Tuning a minibinder against a CheY-like receiver domain

A surface that mixes greasy and charged side chains poses a double problem: a binder has to cover the hydrocarbon without stranding the charges away from water. The target here, a Microcella response regulator containing a CheY-like receiver, offered such a site, with helical leucines, valines and a methionine beside aspartates and basic residues. All structures and outcomes below were computed, and none was tested by experiment.

Target sequence: MAAPDRPATVVVADDDDLVRTVLRMALSSMSLTVREAADSRALAAAVDDGAVDLTILDISIPGPGLAANVALVREAAPDARILILSGDTEVPASEAPLIDDFARKPIDLDELRSRVSHLLGTPSASTP

Starting binder, 85 residues: PRRLEIPASVQDILIGMALALPDSEEKAVEYADRLRGPSFELAEAYFRSEIEFVRGSSMPRRSRRRHVRFLRRMLRIVRRARRRQ

Computed backbone of the complex, before any changes:
């Protein structure tokens, strides 16, 4: 049974406070609730703090590395989708099956909206 | 609350600029070139207002400086696009 009538919750995990600010601006324009994390410890806290529908995870966030961060999210929020954002670093082939989507920076607003709506199972163009 | 209200179409341009600028000033400029007529004045006022909001905020000094610098770069891009019109 789906839990109706609440906005989806997105965790944004990136150590760059300006990147988090800009992503929050964009995600809030989609009527999403945003939690932020600057490192892997804060990521763990954010995914434990209640329901999480999507984690947008910078591939280079300080901590134990991509595979460990993905496992951390999967354990705490098994139904949450995981979108990896990266400037230059590629997702290793061994880790690609563990995530739901990958996007390179820079990501424009239309691309961000499209990917997020797809991962959350909502149409990007018909939001009331 | 004290931030300027701007039309959604202008807001989308400004968010697009903000998403692009860290990695590509050229893409941020492309977004700014979509502004027309009075939308330039709204964008400039928005960034001036955001700069003052950040300068008065309680965020750490390093973060405040980075945000102000970022917003000033955005404002400069808008001003240059306005002059090209």
């Amino acid at each position: 049974m789906a839990a109706p009538d609440r906005p989806a919750t997105v965790v944004v995990a990136d150590d760059d406070d300006l990147v988090r600010t800009v992503l929050r601006m964009a995600l809030s324009s989609m009527s999403l609730t945003v939690r932020e994390a600057a490192d892997s410890r804060a990521l763990a806290a954010a995914v434990d703090d209640g329901a999480v529908d999507l984690t947008i995870l910078d591939i280079s966030i300080p901590g134990p590395g991509l595979a460990a961060n993905v496992a951390l999210v999967r354990e705490a929020a098994p139904d949450a989708r995981i979108l990896i954002l990266s400037g230059d670093t590629e997702v290793p082939a061994s880790e690609a099956p563990l995530i739901d989507d990958f996007a390179r920076k820079p990501i424009d607003l239309d691309e961000l909206r499209s990917r997020v709506s797809h991962l959350l199972g909502t149409p990007s163009a018909s939001t009331p | 609350p004290r931030r300027l209200e701007i039309p959604a179409s202008v807001q989308d341009i400004l968010i697009g600029m903000a998403l692009a600028l860290p990695d590509s000033e050229e893409k941020a400029v492309e977004y700014a070139d979509r502004l027309r007529g009075p939308s330039f004045e709204l964008a400039e006022a928005y960034f001036r207002s955001e700069i003052e909001f950040v300068r008065g905020s309680s965020m750490p000094r390093r973060s405040r400086r980075r945000h102000v610098r970022f917003l000033r770069r955005m404002l400069r891009i808008v001003r240059r696009a306005r002059r090209r019109q």

In the starting model, the binder's first helix lay across target V22, M25, A26 and L109, and its fourth helix met target D16, D17, L18, T21 and V22. Each variant was built on the best design so far, called the current lead, which at first was the starting binder.

The first variant carried L14->A, at a first-helix position that had no consistent contact with the target. The edit was predicted to favor binding and was kept. The alanine made no contact either, so the interface offered no explanation for the gain.

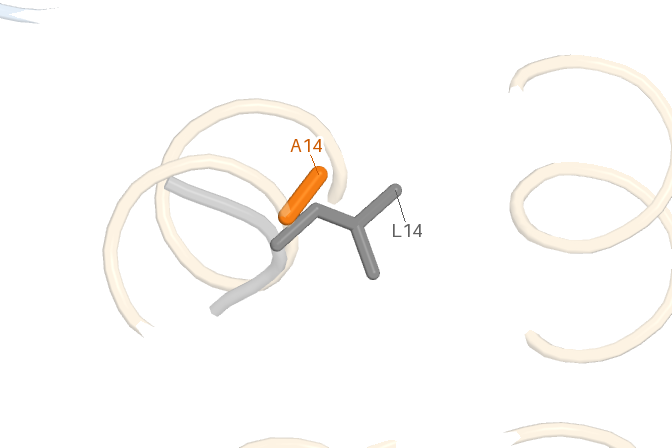
Binder edit L14->A, with no target residue near enough to draw; close-ups show the old side chain in gray, the new one in orange and target residues in blue. Here and below, any dashes link polar atoms that lie close in one sampled model; the text counts only contacts that most of the models share.

Next came G16->N + D23->Y. Binder G16, in the first helix, only grazed target L109, while binder D23, in the following loop, rested on target P106. Against the current lead, the pair came out better in the prediction, and both edits were carried forward. N16 lay against target L109 and hydrogen-bonded to its backbone, Y23 covered target K105 and P106, and binder L19 now reached target D108. An amide suits an exposed backbone group and an aromatic ring suits proline, so either edit could have helped.

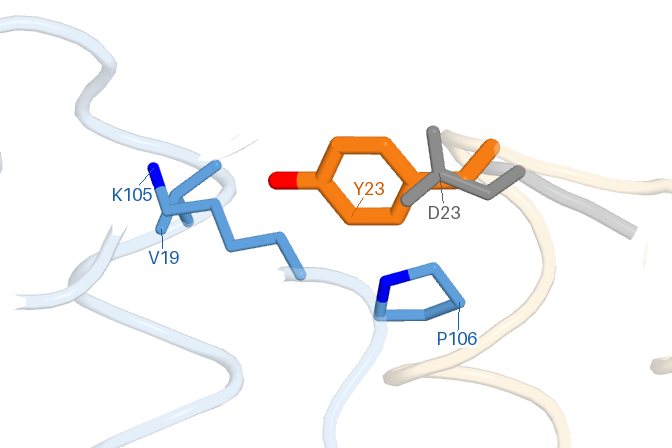
Binder edit D23->Y, with target V19, K105 and P106.

L19->F changed a first-helix leucine that sat among target V22, D108 and L109. It yielded a binder expected to grip less firmly than the current lead. The phenylalanine kept those neighbors and added target L23, A26, I107 and L112. Touching more residues need not mean fitting better, and the rigid ring probably crowded this hollow.

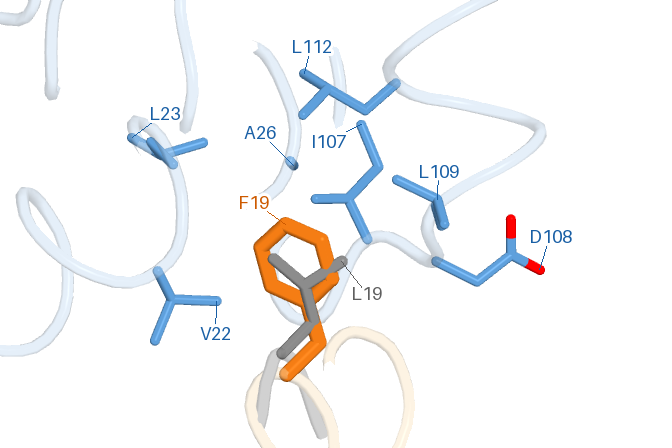
Binder edit L19->F, with target V22, L23, A26 and L109 among the surrounding residues.

I15->Y + R66->F altered both contacting helices. Binder I15 lay against target M25, A26 and L109, and binder R66, in the fourth helix, formed salt bridges with target D16 and D17 while leaning on L18. According to the prediction, this variant bound worse than the current lead. Y15 traded target A26 for V22, and F66 lost hold of the target. Other first-helix contacts shifted too, bringing binder D12 near the like charge of target D110. The missing salt bridges were a plausible cause, though the two edits could not be separated.

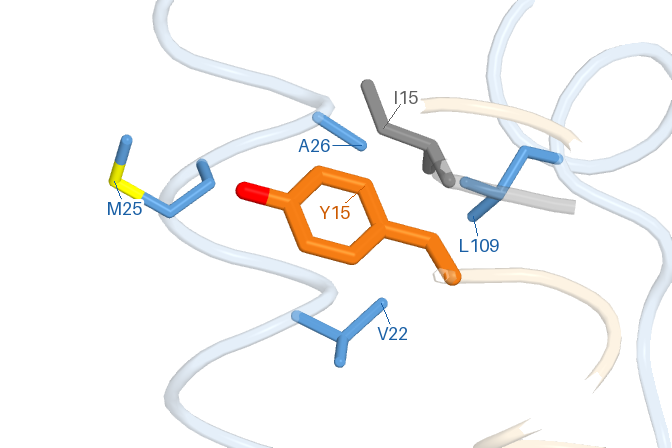
Binder edit I15->Y, with target V22, M25, A26 and L109.

I15->M revisited the isoleucine that touched target M25, A26 and L109. Applied to the current lead, it was computed to be binding-neutral and was not kept. Methionine met the same residues, and binder L19 gained target A26. One medium-sized hydrophobic side chain apparently served as well as another here.

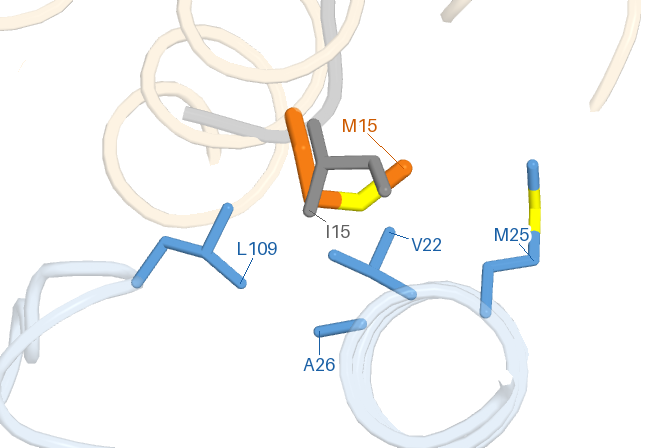
Binder edit I15->M, with target V22, M25, A26 and L109.

A18->I enlarged a first-helix alanine that rested on target V22. Its predicted binding was worse than that of the current lead. The isoleucine touched target M25 as well as V22, so the loss did not come from missing contact. Isoleucine branches right beside the backbone, and that bulk may have sat awkwardly between the helices.

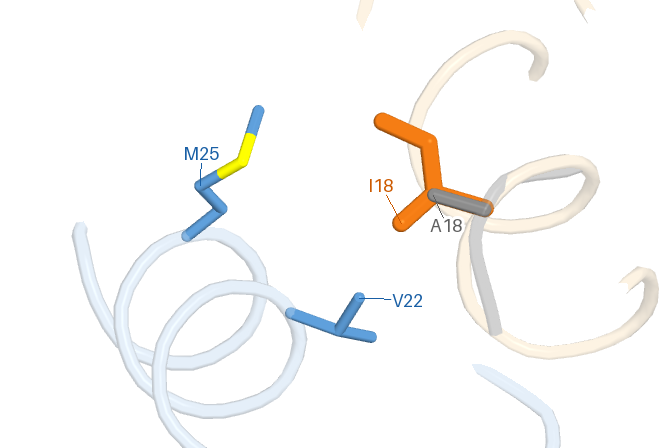
Binder edit A18->I, with target V22 and M25.

R66->Y replaced the arginine that bridged target D16 and D17 and touched L18. The resulting binder was modelled to grip far less firmly than the current lead. Tyrosine stayed against target L18 and hydrogen-bonded to D16, but both salt bridges were gone. A neutral hydroxyl was probably a poor substitute for a positive charge beside adjacent carboxylates.

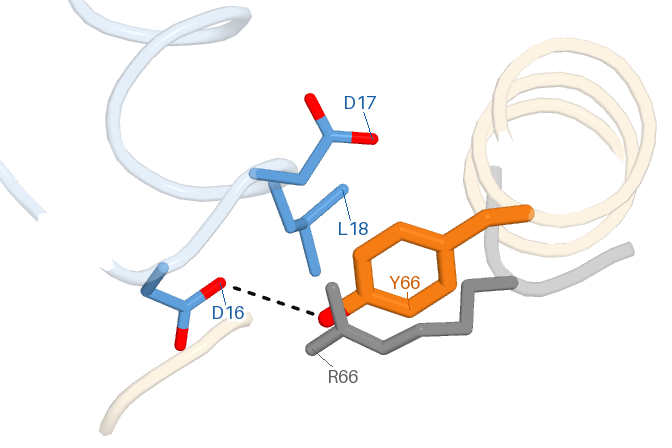
Binder edit R66->Y, with target D16, D17 and L18.

L19->M + K27->L combined a change at the leucine among target V22, D108 and L109 with one at a second-helix lysine that skimmed target P106. The prediction had this variant binding much like the current lead, which stayed in place. M19 additionally reached target A26, I107 and L112, and L27 settled against P106. A flexible methionine may have adapted to the hollow more easily than phenylalanine, although the edits could also have offset each other.

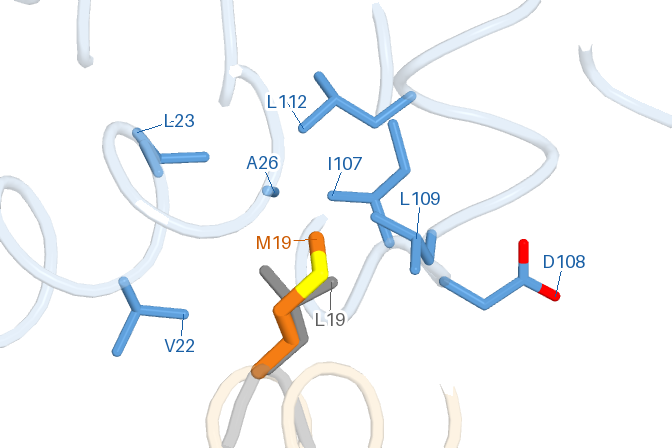
Binder edit L19->M, with target V22, A26, I107 and L109 among the surrounding residues.

K27->F put a ring in place of the same lysine at the fringe of target P106. The edit was predicted to be binding-neutral and was set aside. The phenylalanine did lie against the proline, but with binder Y23 already there, further cover may have been worth little.

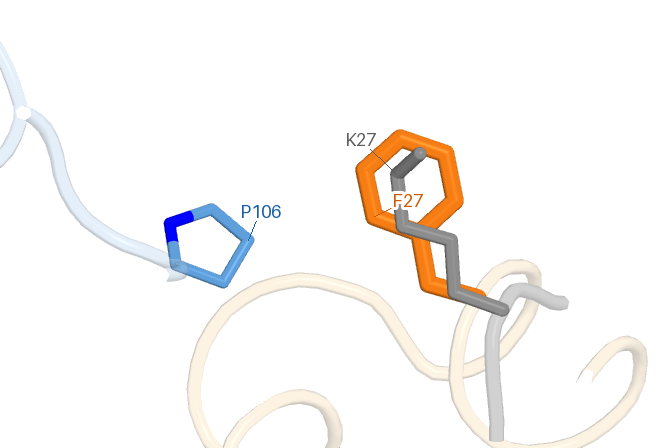
Binder edit K27->F, with target P106.

Y46->F removed the hydroxyl from a third-helix tyrosine that leaned on target M25. Computed binding was equivalent to that of the current lead, so the tyrosine stayed. F46 only brushed the methionine, suggesting that neither the hydroxyl nor close contact mattered much here.

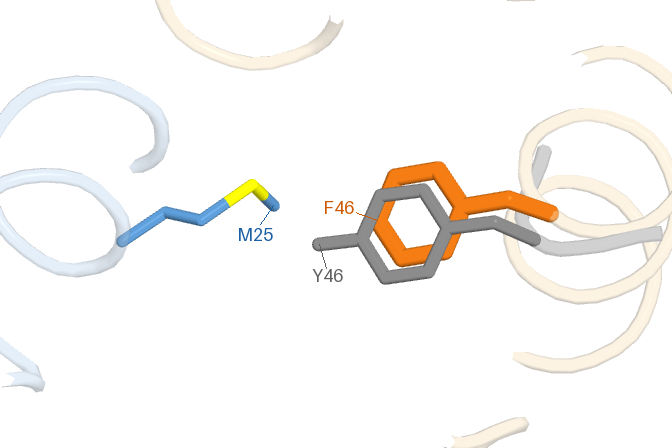
Binder edit Y46->F, with target M25.

R66->T placed a short polar residue where the arginine had paired with target D16 and D17. It gave a binder with a weaker predicted grip than the current lead. Threonine made no lasting contact, presumably lacking both the reach and the charge to engage the aspartates.

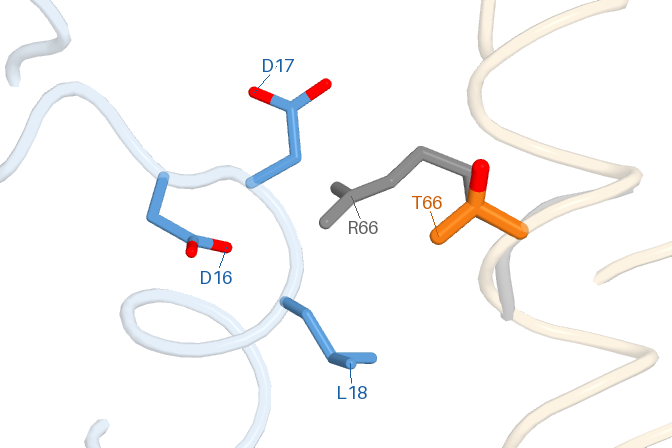
Binder edit R66->T, with target D16, D17 and L18.

D12->E + A18->I changed two first-helix residues. Binder D12 touched target L109 and formed a salt bridge with R113, while binder A18 rested on target V22. According to the prediction, the variant bound worse than the current lead. E12 kept its partners but approached the negative charge of target D110, and I18 again met V22 and M25. Binder K27 and E50 also closed in on target P106 and M25, respectively. Since A18->I had been unfavorable alone, the glutamate could not be blamed with confidence.

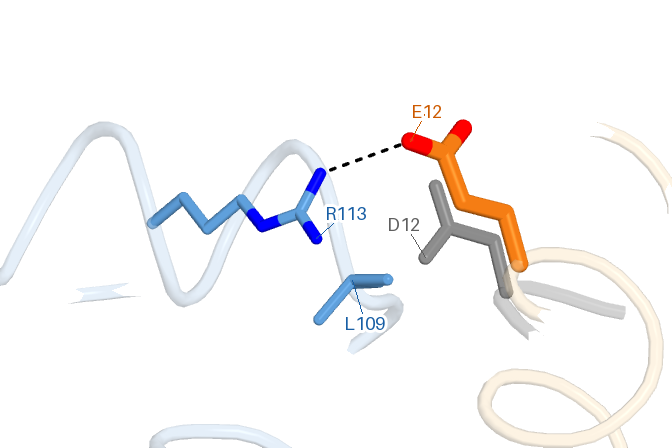
Binder edit D12->E, with target L109 and R113.

R66->L swapped the arginine lying on target L18 and bridging D16 and D17 for pure hydrocarbon. This was predicted to disfavor binding relative to the current lead. Leucine preserved only the contact with target L18. Every replacement at this position had removed the positive charge and fared worse, which pointed to the salt bridges as the arginine's main contribution.

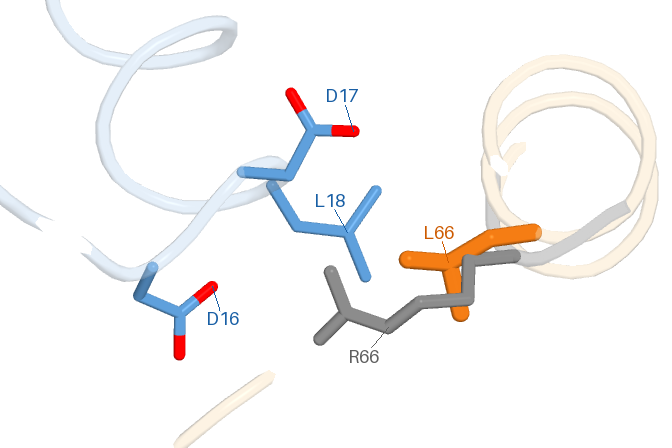
Binder edit R66->L, with target D16, D17 and L18.

S63->H changed a fourth-helix serine that hydrogen-bonded to target D17. It came out level with the current lead in the prediction and was not adopted. H63 lay against the aspartate, while binder H67 switched its hydrogen bond from target T21 to D17 and binder F70 slipped off target V22. The gains and losses seemed to balance.

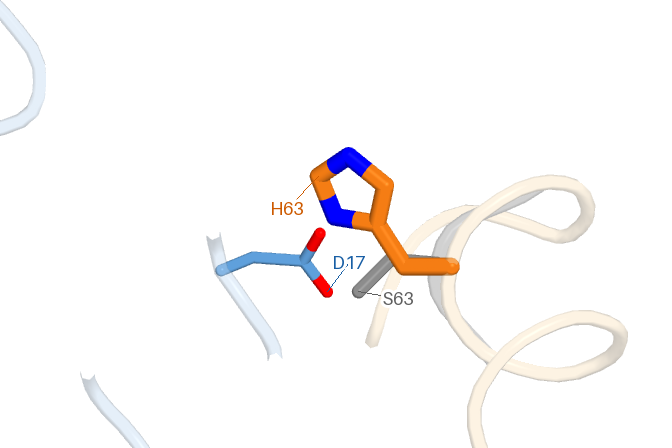
Binder edit S63->H, with target D17.

Y23->P replaced the loop tyrosine covering target K105 and P106. The resulting binder was expected to hold on less firmly than the current lead. Proline made no sustained contact, and a new touch between binder L19 and target A26 did not compensate. This suggested that the tyrosine was useful, though proline could also have distorted the loop.

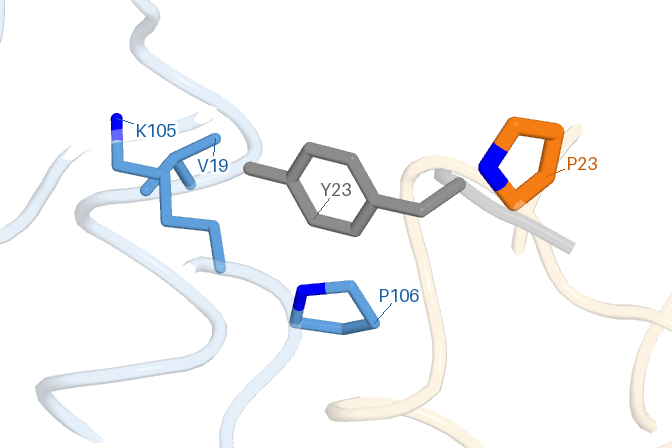
Binder edit Y23->P, with target V19, K105 and P106.

A18->M returned to the alanine on target V22. According to the prediction, this variant bound better than the current lead, and it became the new lead. Methionine touched target V22 and M25, while binder I15 gave up M25. Binder Y23 and Y31 also gained hydrogen bonds to target K105 and D108, respectively. Isoleucine had reached the same residues as methionine, so the difference probably lay in shape: an unbranched chain could extend across the surface without crowding near the backbone.

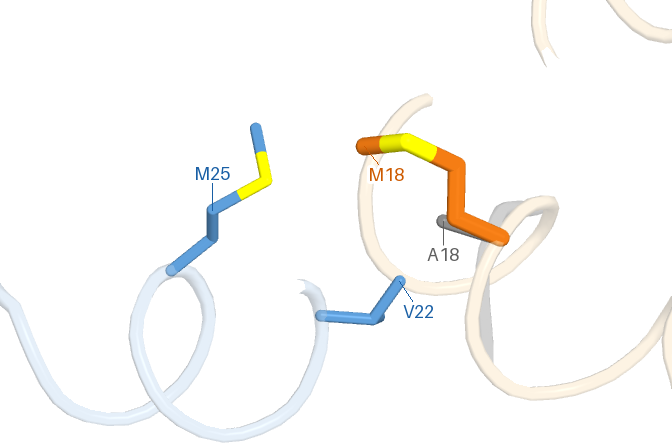
Binder edit A18->M, with target V22 and M25.

N16->D added a charge to the binder asparagine that lay against target L109 and hydrogen-bonded to its backbone. Applied to the current lead, the edit was neutral for predicted binding and was not retained. Aspartate preserved both interactions, and its nearness to the like charge of target D108 carried no evident net cost. Either side chain could plausibly accept the backbone hydrogen bond.

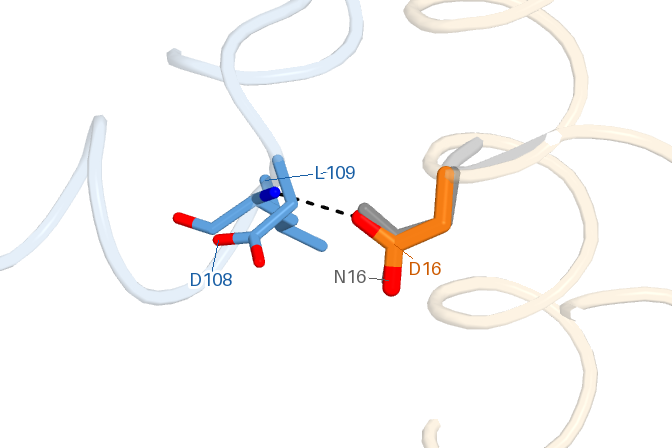
Binder edit N16->D, with target D108 and L109.

F70->Q replaced a fourth-helix ring that covered target L18 and V22. Modelled binding was worse than that of the current lead. Glutamine kept only L18, and although binder H67 gained a hydrogen bond to that leucine's backbone, binder R66 lost its salt bridge to target D17. The ring likely both shielded a hydrophobic patch and helped position its helix.

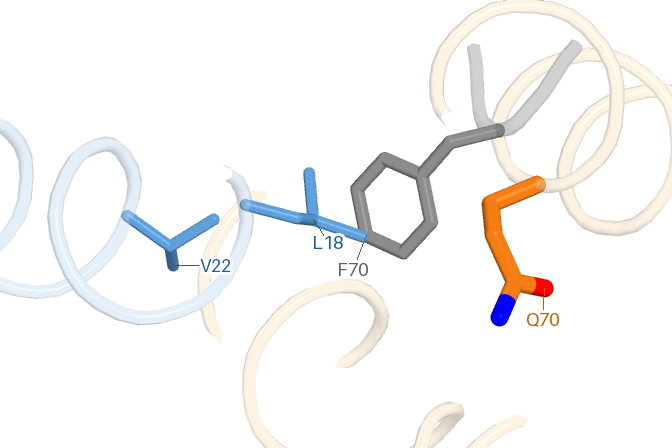
Binder edit F70->Q, with target L18 and V22.

L19->G + E50->R changed the leucine among target V22, D108 and L109 along with a third-helix glutamate that just reached target M25. The pair yielded a weaker predicted grip than the current lead. G19 merely grazed target V22 and P106, and binder F70 lost V22, while R50 and binder I15 both met target M25. Emptying the hollow was the likelier cause, and glycine also tends to destabilize helices, but neither edit was tested alone.

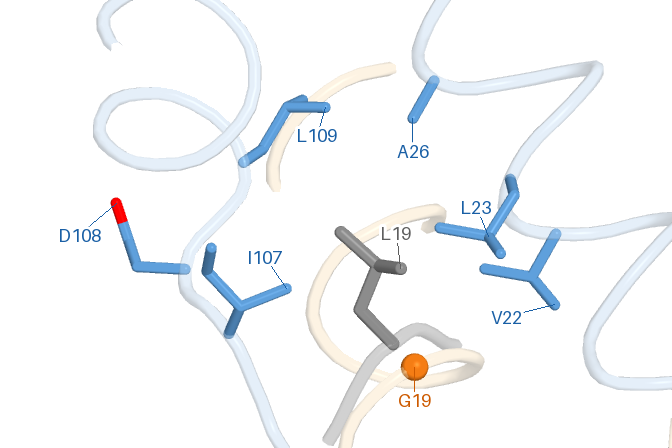
Binder edit L19->G, with target V22, D108 and L109 among the surrounding residues.

The best design overall carried L14->A + G16->N + A18->M + D23->Y. It was predicted to bind far better than the starting binder, with a confidently modelled interface.

Final binder: PRRLEIPASVQDIAINMMLALPYSEEKAVEYADRLRGPSFELAEAYFRSEIEFVRGSSMPRRSRRRHVRFLRRMLRIVRRARRRQ

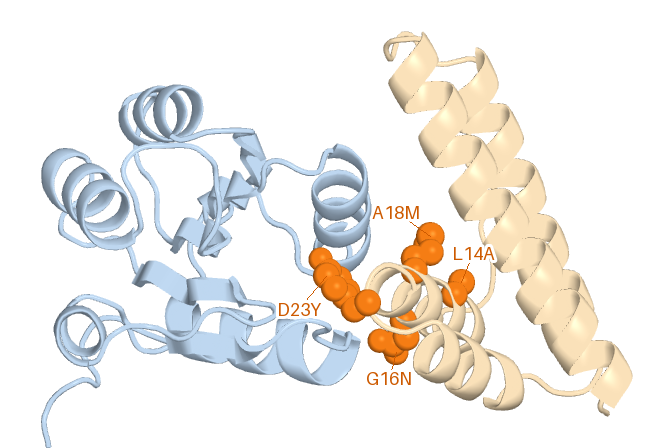
The final complex, with the target in pale blue, the binder in pale orange and the side chains that differ from the start as orange spheres.

The predictions favored a binder that covered the target's hydrophobic center with side chains of suitable shape. That meant isoleucine or methionine at binder position 15, methionine at 18 over target V22 and M25, leucine or perhaps methionine at 19 between target V22 and L109, and phenylalanine at 70 over target L18 and V22. Isoleucine at 18, phenylalanine at 19 and glutamine at 70 were disfavored, as was the variant with glycine at 19.

Around that center, the predictions most clearly favored keeping arginine at binder position 66 against target D16 and D17, where aromatic, aliphatic and small polar replacements all fared worse. They also supported tyrosine over proline at 23, against target K105 and P106, and asparagine or aspartate at 16 for the backbone of target L109. Binder D12 and H67 remained paired with target R113 and T21, though neither was varied alone. Changes at binder positions 27, 46 and 63 made little difference, and extra contact by itself was no guide to better predicted binding.